Client: A lone arginine sits on a strand beside a run of acidic residues in this site on a BrnT family toxin. What meets it?

The target sequence: MEFDWDDANTEHIARHAVHPEEAEEAVTDPDRVGAPAYHAQNGERRQAITGQTEDGRLLTVILTRRDDLLRVITARDASESERRAYRR

The starting nanobody, numbered sequentially rather than by an antibody scheme: QVQLQESGGGLVQPGGSLRLSCAASGFTSSIASMRWYRQAPGEEREFVAFIRLRSGRINYADSVKGRFTISRDNGKNTLYLQMNSLKPEDTAVYFCVANRPGEPLSWGQGTQVTVSS

Predicted structure:
Amino acid sequence: MEFDWDDANTEHIARHAVHPEEAEEAVTDPDRVGAPAYHAQNGERRQAITGQTEDGRLLTVILTRRDDLLRVITARDASESERRAYRR
Amino acid sequence: QVQLQESGGGLVQPGGSLRLSCAASGFTSSIASMRWYRQAPGEEREFVAFIRLRSGRINYADSVKGRFTISRDNGKNTLYLQMNSLKPEDTAVYFCVANRPGEPLSWGQGTQVTVSS
Repeated sequence: MEFDWDDANTEHIARHAVHPEEAEEAVTDPDRVGAPAYHAQNGERRQAITGQTEDGRLLTVILTRRDDLLRVITARDASESERRAYRR
Repeated sequence: QVQLQESGGGLVQPGGSLRLSCAASGFTSSIASMRWYRQAPGEEREFVAFIRLRSGRINYADSVKGRFTISRDNGKNTLYLQMNSLKPEDTAVYFCVANRPGEPLSWGQGTQVTVSS
């Protein structure tokens, strides 16, 4: 699984104090939970994943596919309801 | 709760050095990672450095790599950021941040670093 990082998305998730490594860990967590895919205003298909980092931080990561790569659109700490869904 | 208090900021000339400290108190035994972020006036918050306490793995922002060193005191709950070869663009409020598994991030109040001639 390969990710598409550049300054734009790296800086965007820094607003939530999320490092790119953390977002990747959450997305690849074997116990991750996904919400149904949806379309953004521009028609881009997006998926939300809630998963745990190596350090036990629960993140919700919004992804899209760009060519053969996954692009992180945003990543933030999971909400209370997202954490509940994860612990099921 | 974990309380974080930064210190060591100040005014320094370009090319100078400063060492920031972040003292953690409270429920510190469960801290899994610590990090430094900075924010300049009118700008978004920016990643500086990240250390995972169990593995010891460290990441730096490209803009500070080779100039800044994150470290910690083995006998105390204090995180450091050694800042060398300081530039005007390093001027910002620097925040210490701690993660405990399952908890919201804990943030310090910040310490001002000003690099000016």

Consultant: That is target Arg57, flanked by the binder's CDR3. Binder CDR2 faces target His19 and the acids, while the framework meets target Ala14, Arg15 and Ala17. All structures and binding effects here are computed estimates, untested by experiment. Mutations are in the binder, each variant built on the best design so far, the reference.

Client: What's the binding outcome of Leu105→Asp, in CDR3?

Consultant: A large predicted reduction. Leucine lies against target Arg57; with aspartate, no reliable pose emerges. A charge may be unwelcome here, near target Asp77.

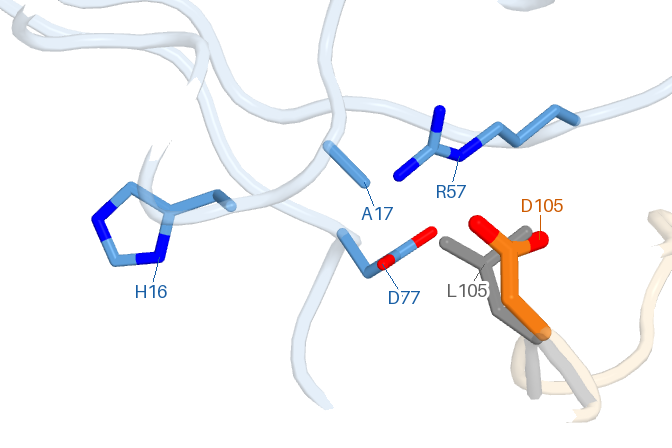
Leu105→Asp overlaid on the reference pose near target Arg57 and Asp77, with the old side chain gray, the new orange and target residues blue. Each close-up shows one of several predicted models, with close polar atoms joined by dashes; the text follows the consensus of the predictions, so the two can differ.

Client: Would Asn99→Leu, also in CDR3, change binding?

Consultant: Yes, it is predicted to strengthen, making this the reference. Both residues touch target Arg57, but leucine probably suits the nonpolar stretch of that side chain better. The gain comes despite binder Gly102 losing its backbone hydrogen bond to target Gly56.

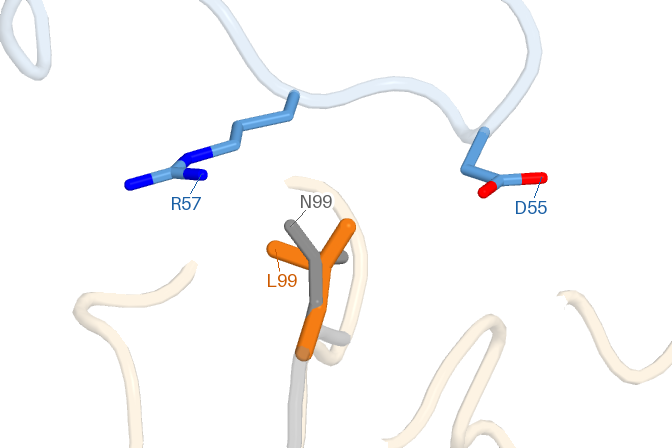
Asn99→Leu beside target Asp55 and Arg57.

Client: Give me a call on Arg35→Lys/Leu99→Ile: keep, cut or indifferent?

Consultant: Cut; predicted binding worsens sharply. In CDR1, binder Arg35 pairs with target Glu22 and hydrogen-bonds to the Ala17 backbone, while binder Leu99 covers target Arg57. The variant has no dependable pose, and neither mutation can be blamed individually.

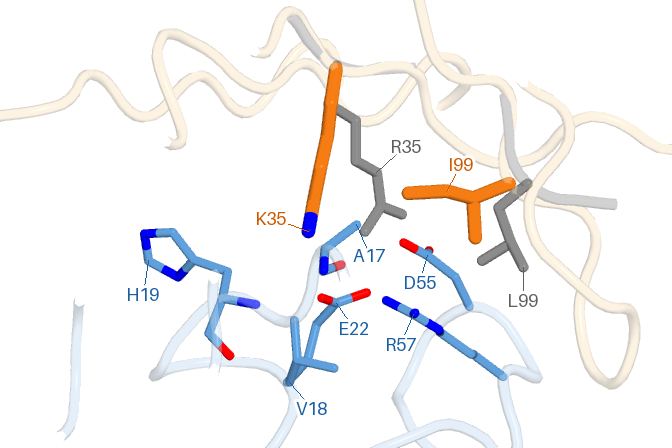
Arg35→Lys/Leu99→Ile overlaid on the reference pose near target Ala17, Glu22 and Arg57.

Client: Does Arg52→Tyr/Leu105→Pro make the binder less effective?

Consultant: Yes, much less in the model. Binder Arg52, in CDR2, forms salt bridges with target Glu21, Glu25, Glu54 and Asp55; tyrosine merely rests on Asp55. Proline contacts target Ala17 instead of Arg57, and the framework's hold on target Arg15 loosens. The missing charge is the likelier cause, though the mutations come together.

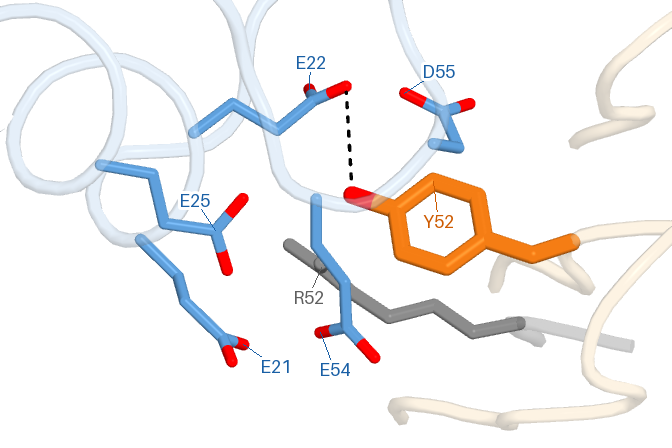
Arg52→Tyr among target Glu21, Glu25, Glu54 and Asp55.

Client: What comes of Phe50→Tyr, in CDR2?

Consultant: A predicted reduction. Phenylalanine sits against target His19 and Glu22. Tyrosine keeps His19 and hydrogen-bonds to Glu21, but leaves Glu22, while the binder's own Arg57 loses its salt bridges to target Glu25 and Glu54. The new bond apparently cannot repay that rearrangement.

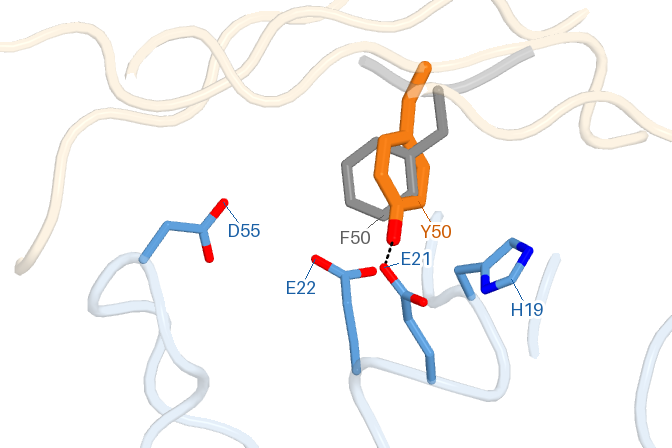
Phe50→Tyr near target His19, Glu21 and Glu22.

Client: Would Asn59→Tyr, in the same CDR, bind any differently?

Consultant: Yes, more strongly by prediction, so it becomes the reference. Asparagine touches target His19 and hydrogen-bonds to Glu21; tyrosine lies against both. Its broader surface may help, as may the restored bond between binder Gly102 and target Gly56, even though some CDR2 salt bridges go.

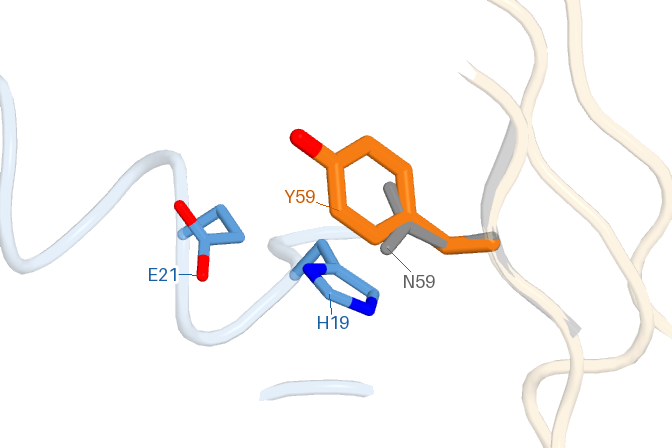
Asn59→Tyr beside target His19 and Glu21.

Client: Your call on Leu99→Asp/Pro101→His, both in CDR3?

Consultant: Cut; computed binding falls steeply. Leucine now covers target Asp55 and Arg57. Aspartate still reaches Arg57 but sits near target Glu22 and Asp55, which probably repel it. Histidine leans on target Gly56, which proline only grazes, and binder Gly102 loses its bond there.

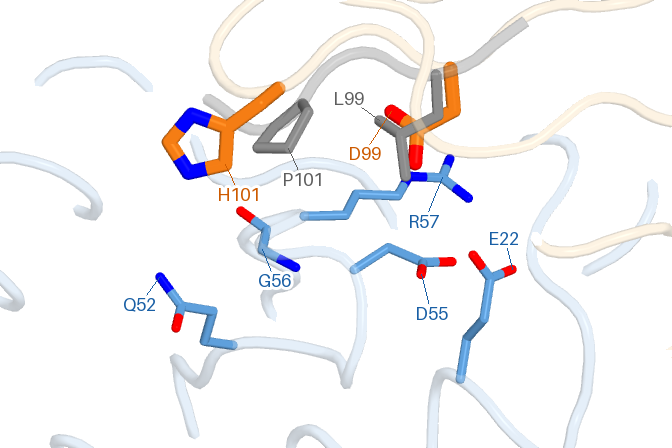
Leu99→Asp/Pro101→His near target Glu22, Asp55, Gly56 and Arg57.

Client: Does Leu105→Trp make it a less effective binder?

Consultant: Yes, far less, the model predicts. Leucine's contact with target Arg57 gives way to no trustworthy pose. Tryptophan may be too bulky for this niche.

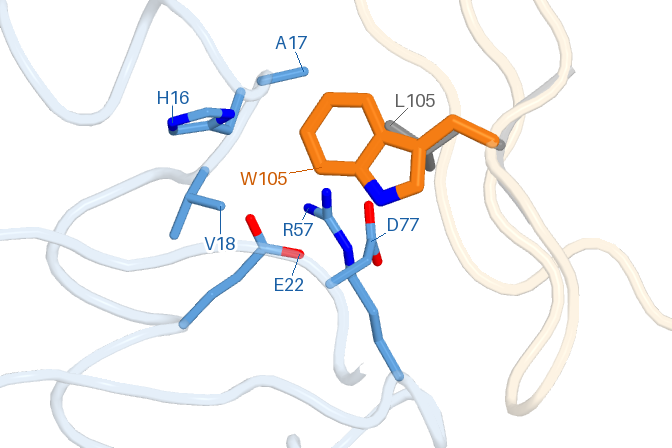
Leu105→Trp overlaid on the reference pose near target Ala17, Arg57 and Asp77.

Client: What's the outcome of Pro101→Glu?

Consultant: A large predicted reduction, with the pose left uncertain. Proline only brushes target Asp55 and Gly56, so lost contacts explain little. Glutamate might be repelled by Asp55, or the loop may need proline's stiffness.

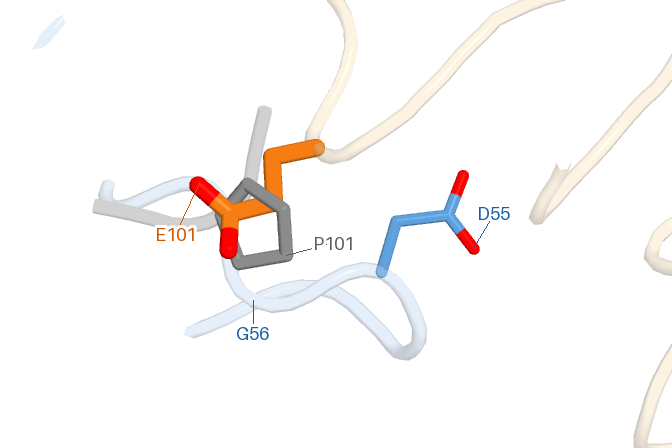
Pro101→Glu near target Asp55 and Gly56.

Client: Would Leu105→Pro alone make any difference?

Consultant: No, essentially none is predicted, and the reference stays. Proline trades target Arg57 for Ala17, so a compact nonpolar residue seems acceptable here. That points toward Arg52→Tyr as the trouble in the earlier pair, although the reference has since changed.

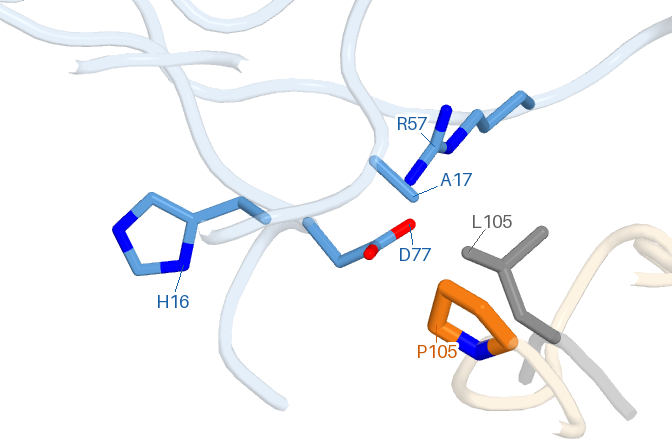
Leu105→Pro near target Ala17 and Arg57.

Client: Keep, cut or indifferent on Leu99→Glu/Pro101→Ala?

Consultant: Cut; expected binding is much worse, and no convincing pose remains. Glutamate replaces the leucine covering target Asp55 and Arg57, again putting acid near acid, while alanine relaxes the loop beside target Gly56. Either could be responsible.

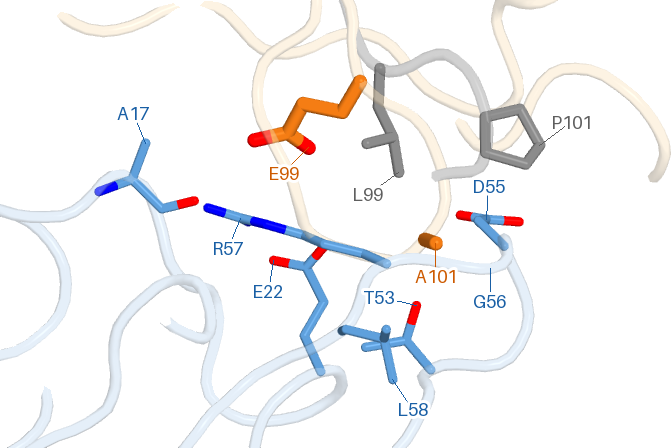
Leu99→Glu/Pro101→Ala overlaid on the reference pose near target Asp55, Gly56 and Arg57.

Client: Does Arg35→Lys/Leu105→Val render the binder less effective?

Consultant: No, more effective by prediction, and it is the new reference. Lysine preserves arginine's links to target Glu22 and Ala17. Valine still meets target Arg57 and adds a backbone hydrogen bond to Asp77. Binder Val97, Gly102 and Pro104 gain contacts with target Ala17, Arg87 and Asp77, respectively. CDR3 seems to settle closer, though neither mutation can take sole credit.

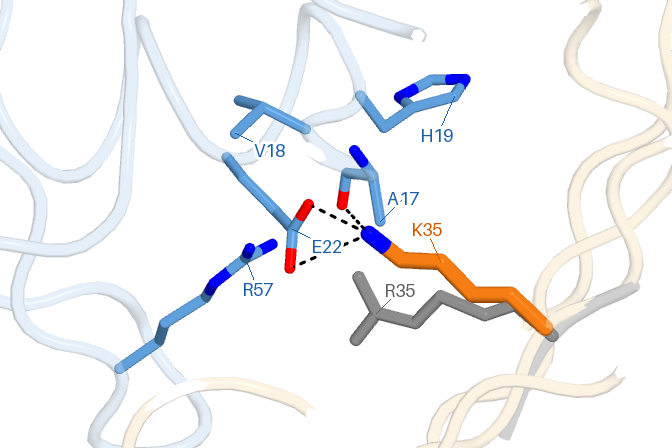
Arg35→Lys near target Ala17, Glu22 and Arg57.

Client: How does Leu99→Pro/Pro104→Leu affect binding?

Consultant: It is predicted to weaken. At 99, proline keeps target Arg57 but loses Asp55; at 104, leucine scarcely reaches target Asp77, where proline fits snugly. Hydrogen bonds to the target backbone at Gly56 and Arg15 also vanish. Relocating a proline plausibly reshapes CDR3.

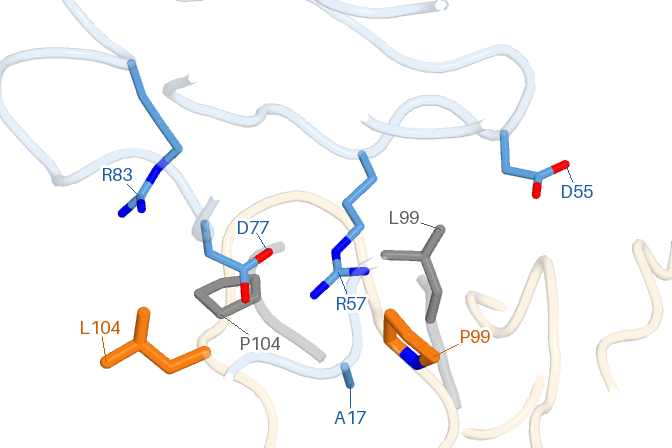
Leu99→Pro/Pro104→Leu near target Asp55, Arg57 and Asp77.

Client: Would Tyr59→Thr/Leu99→Val bind differently from the reference?

Consultant: No, about the same in the model, so the reference stands. Threonine swaps tyrosine's packing on target His19 and Glu21 for a hydrogen bond to Glu21. Valine keeps target Arg57 but not Asp55. Binder Arg52 and Arg57 regain salt bridges to target Glu21, perhaps compensating.

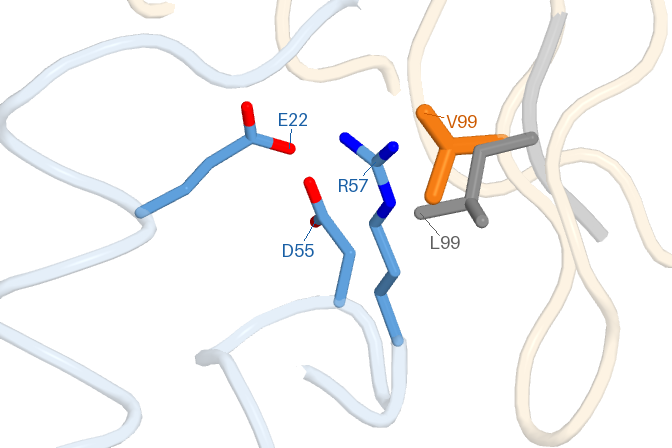
Leu99→Val near target Glu22, Asp55 and Arg57.

Client: And your call on Phe50→Leu?

Consultant: Cut; predicted binding worsens. Phenylalanine rests on target His19 and Glu22, whereas leucine holds no lasting contact. Being hydrophobic seems insufficient without the ring's reach and flat face.

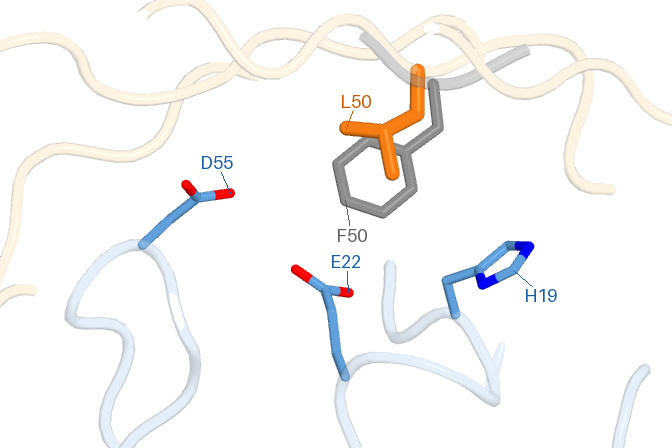
Phe50→Leu near target His19 and Glu22.

Client: Does Phe50→Asn/Arg52→Gly leave a less effective binder?

Consultant: Yes, the predicted loss is large. Asparagine lets go of target His19 and Glu22, and glycine forfeits the salt bridges to Glu25, Glu54 and Asp55. Binder Lys35 also loses its bond to target Ala17. Removing both the ring and the charge probably leaves CDR2 little grip.

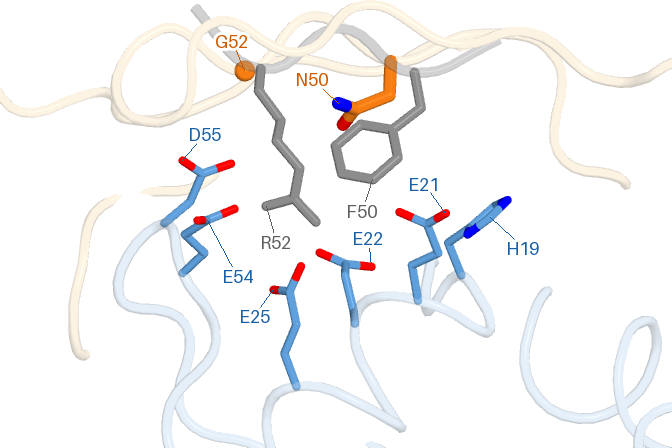
Phe50→Asn/Arg52→Gly near target His19, Glu22, Glu25, Glu54 and Asp55.

Client: What's the outcome of Ser33→Pro/Pro101→Tyr?

Consultant: A large predicted reduction. In CDR1, serine skims target Asp55, while proline meets Glu54. At 101, tyrosine exchanges proline's contact with target Gly56 for Gln52, Leu58, Arg83, Tyr86 and Arg87. These contacts belong to a different pose, so they probably replace parts of the interface rather than adding to it.

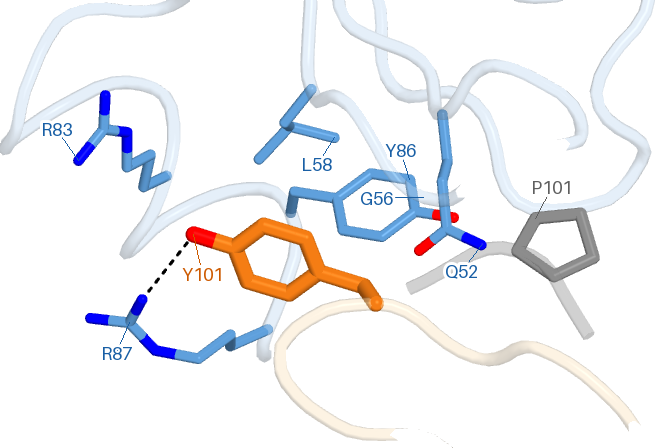
Pro101→Tyr near target Gln52, Leu58, Arg83, Tyr86 and Arg87, with the reference binder overlaid on the variant's pose.

Client: Which design comes out best overall?

Consultant: The one carrying Arg35→Lys/Asn59→Tyr/Asn99→Leu/Leu105→Val, predicted to bind far better than the start, with a confidently modelled interface.

Its sequence: QVQLQESGGGLVQPGGSLRLSCAASGFTSSIASMKWYRQAPGEEREFVAFIRLRSGRIYYADSVKGRFTISRDNGKNTLYLQMNSLKPEDTAVYFCVALRPGEPVSWGQGTQVTVSS

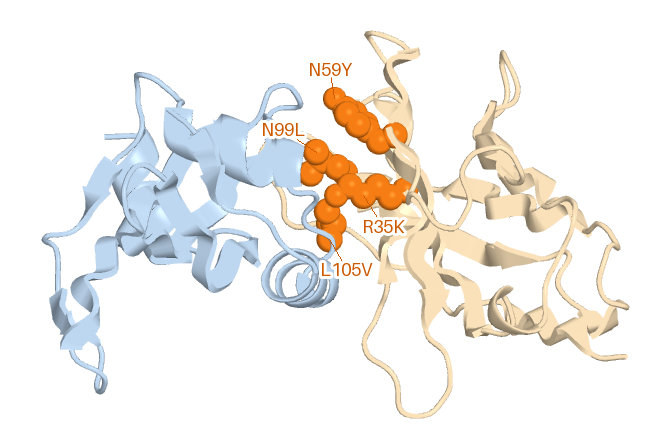
The final complex, with the target pale blue, the binder pale orange and side chains that differ from the start as orange spheres.

Client: So what does this target want from a binder?

Consultant: The predictions favor positive charge facing its acids: binder Arg52 against target Glu25, Glu54 and Asp55, and lysine or arginine at binder 35 against target Glu22. At target His19 they favor binder Phe50, with Tyr59 alongside, though threonine passes at 59 when paired with Val99. Target Arg57 is best flanked by modest nonpolar side chains, binder Leu99 and Val105, with Pro101 and Pro104 retained as CDR3 meets target Gly56 and Asp77. Throughout, the framework supports the fit at target Ala14, Arg15 and Ala17.

The predictions disfavor acids at binder 99, 101 and 105, even with a target arginine nearby, along with tryptophan at 105, tyrosine or smaller residues at 50, and losing the charge at 52.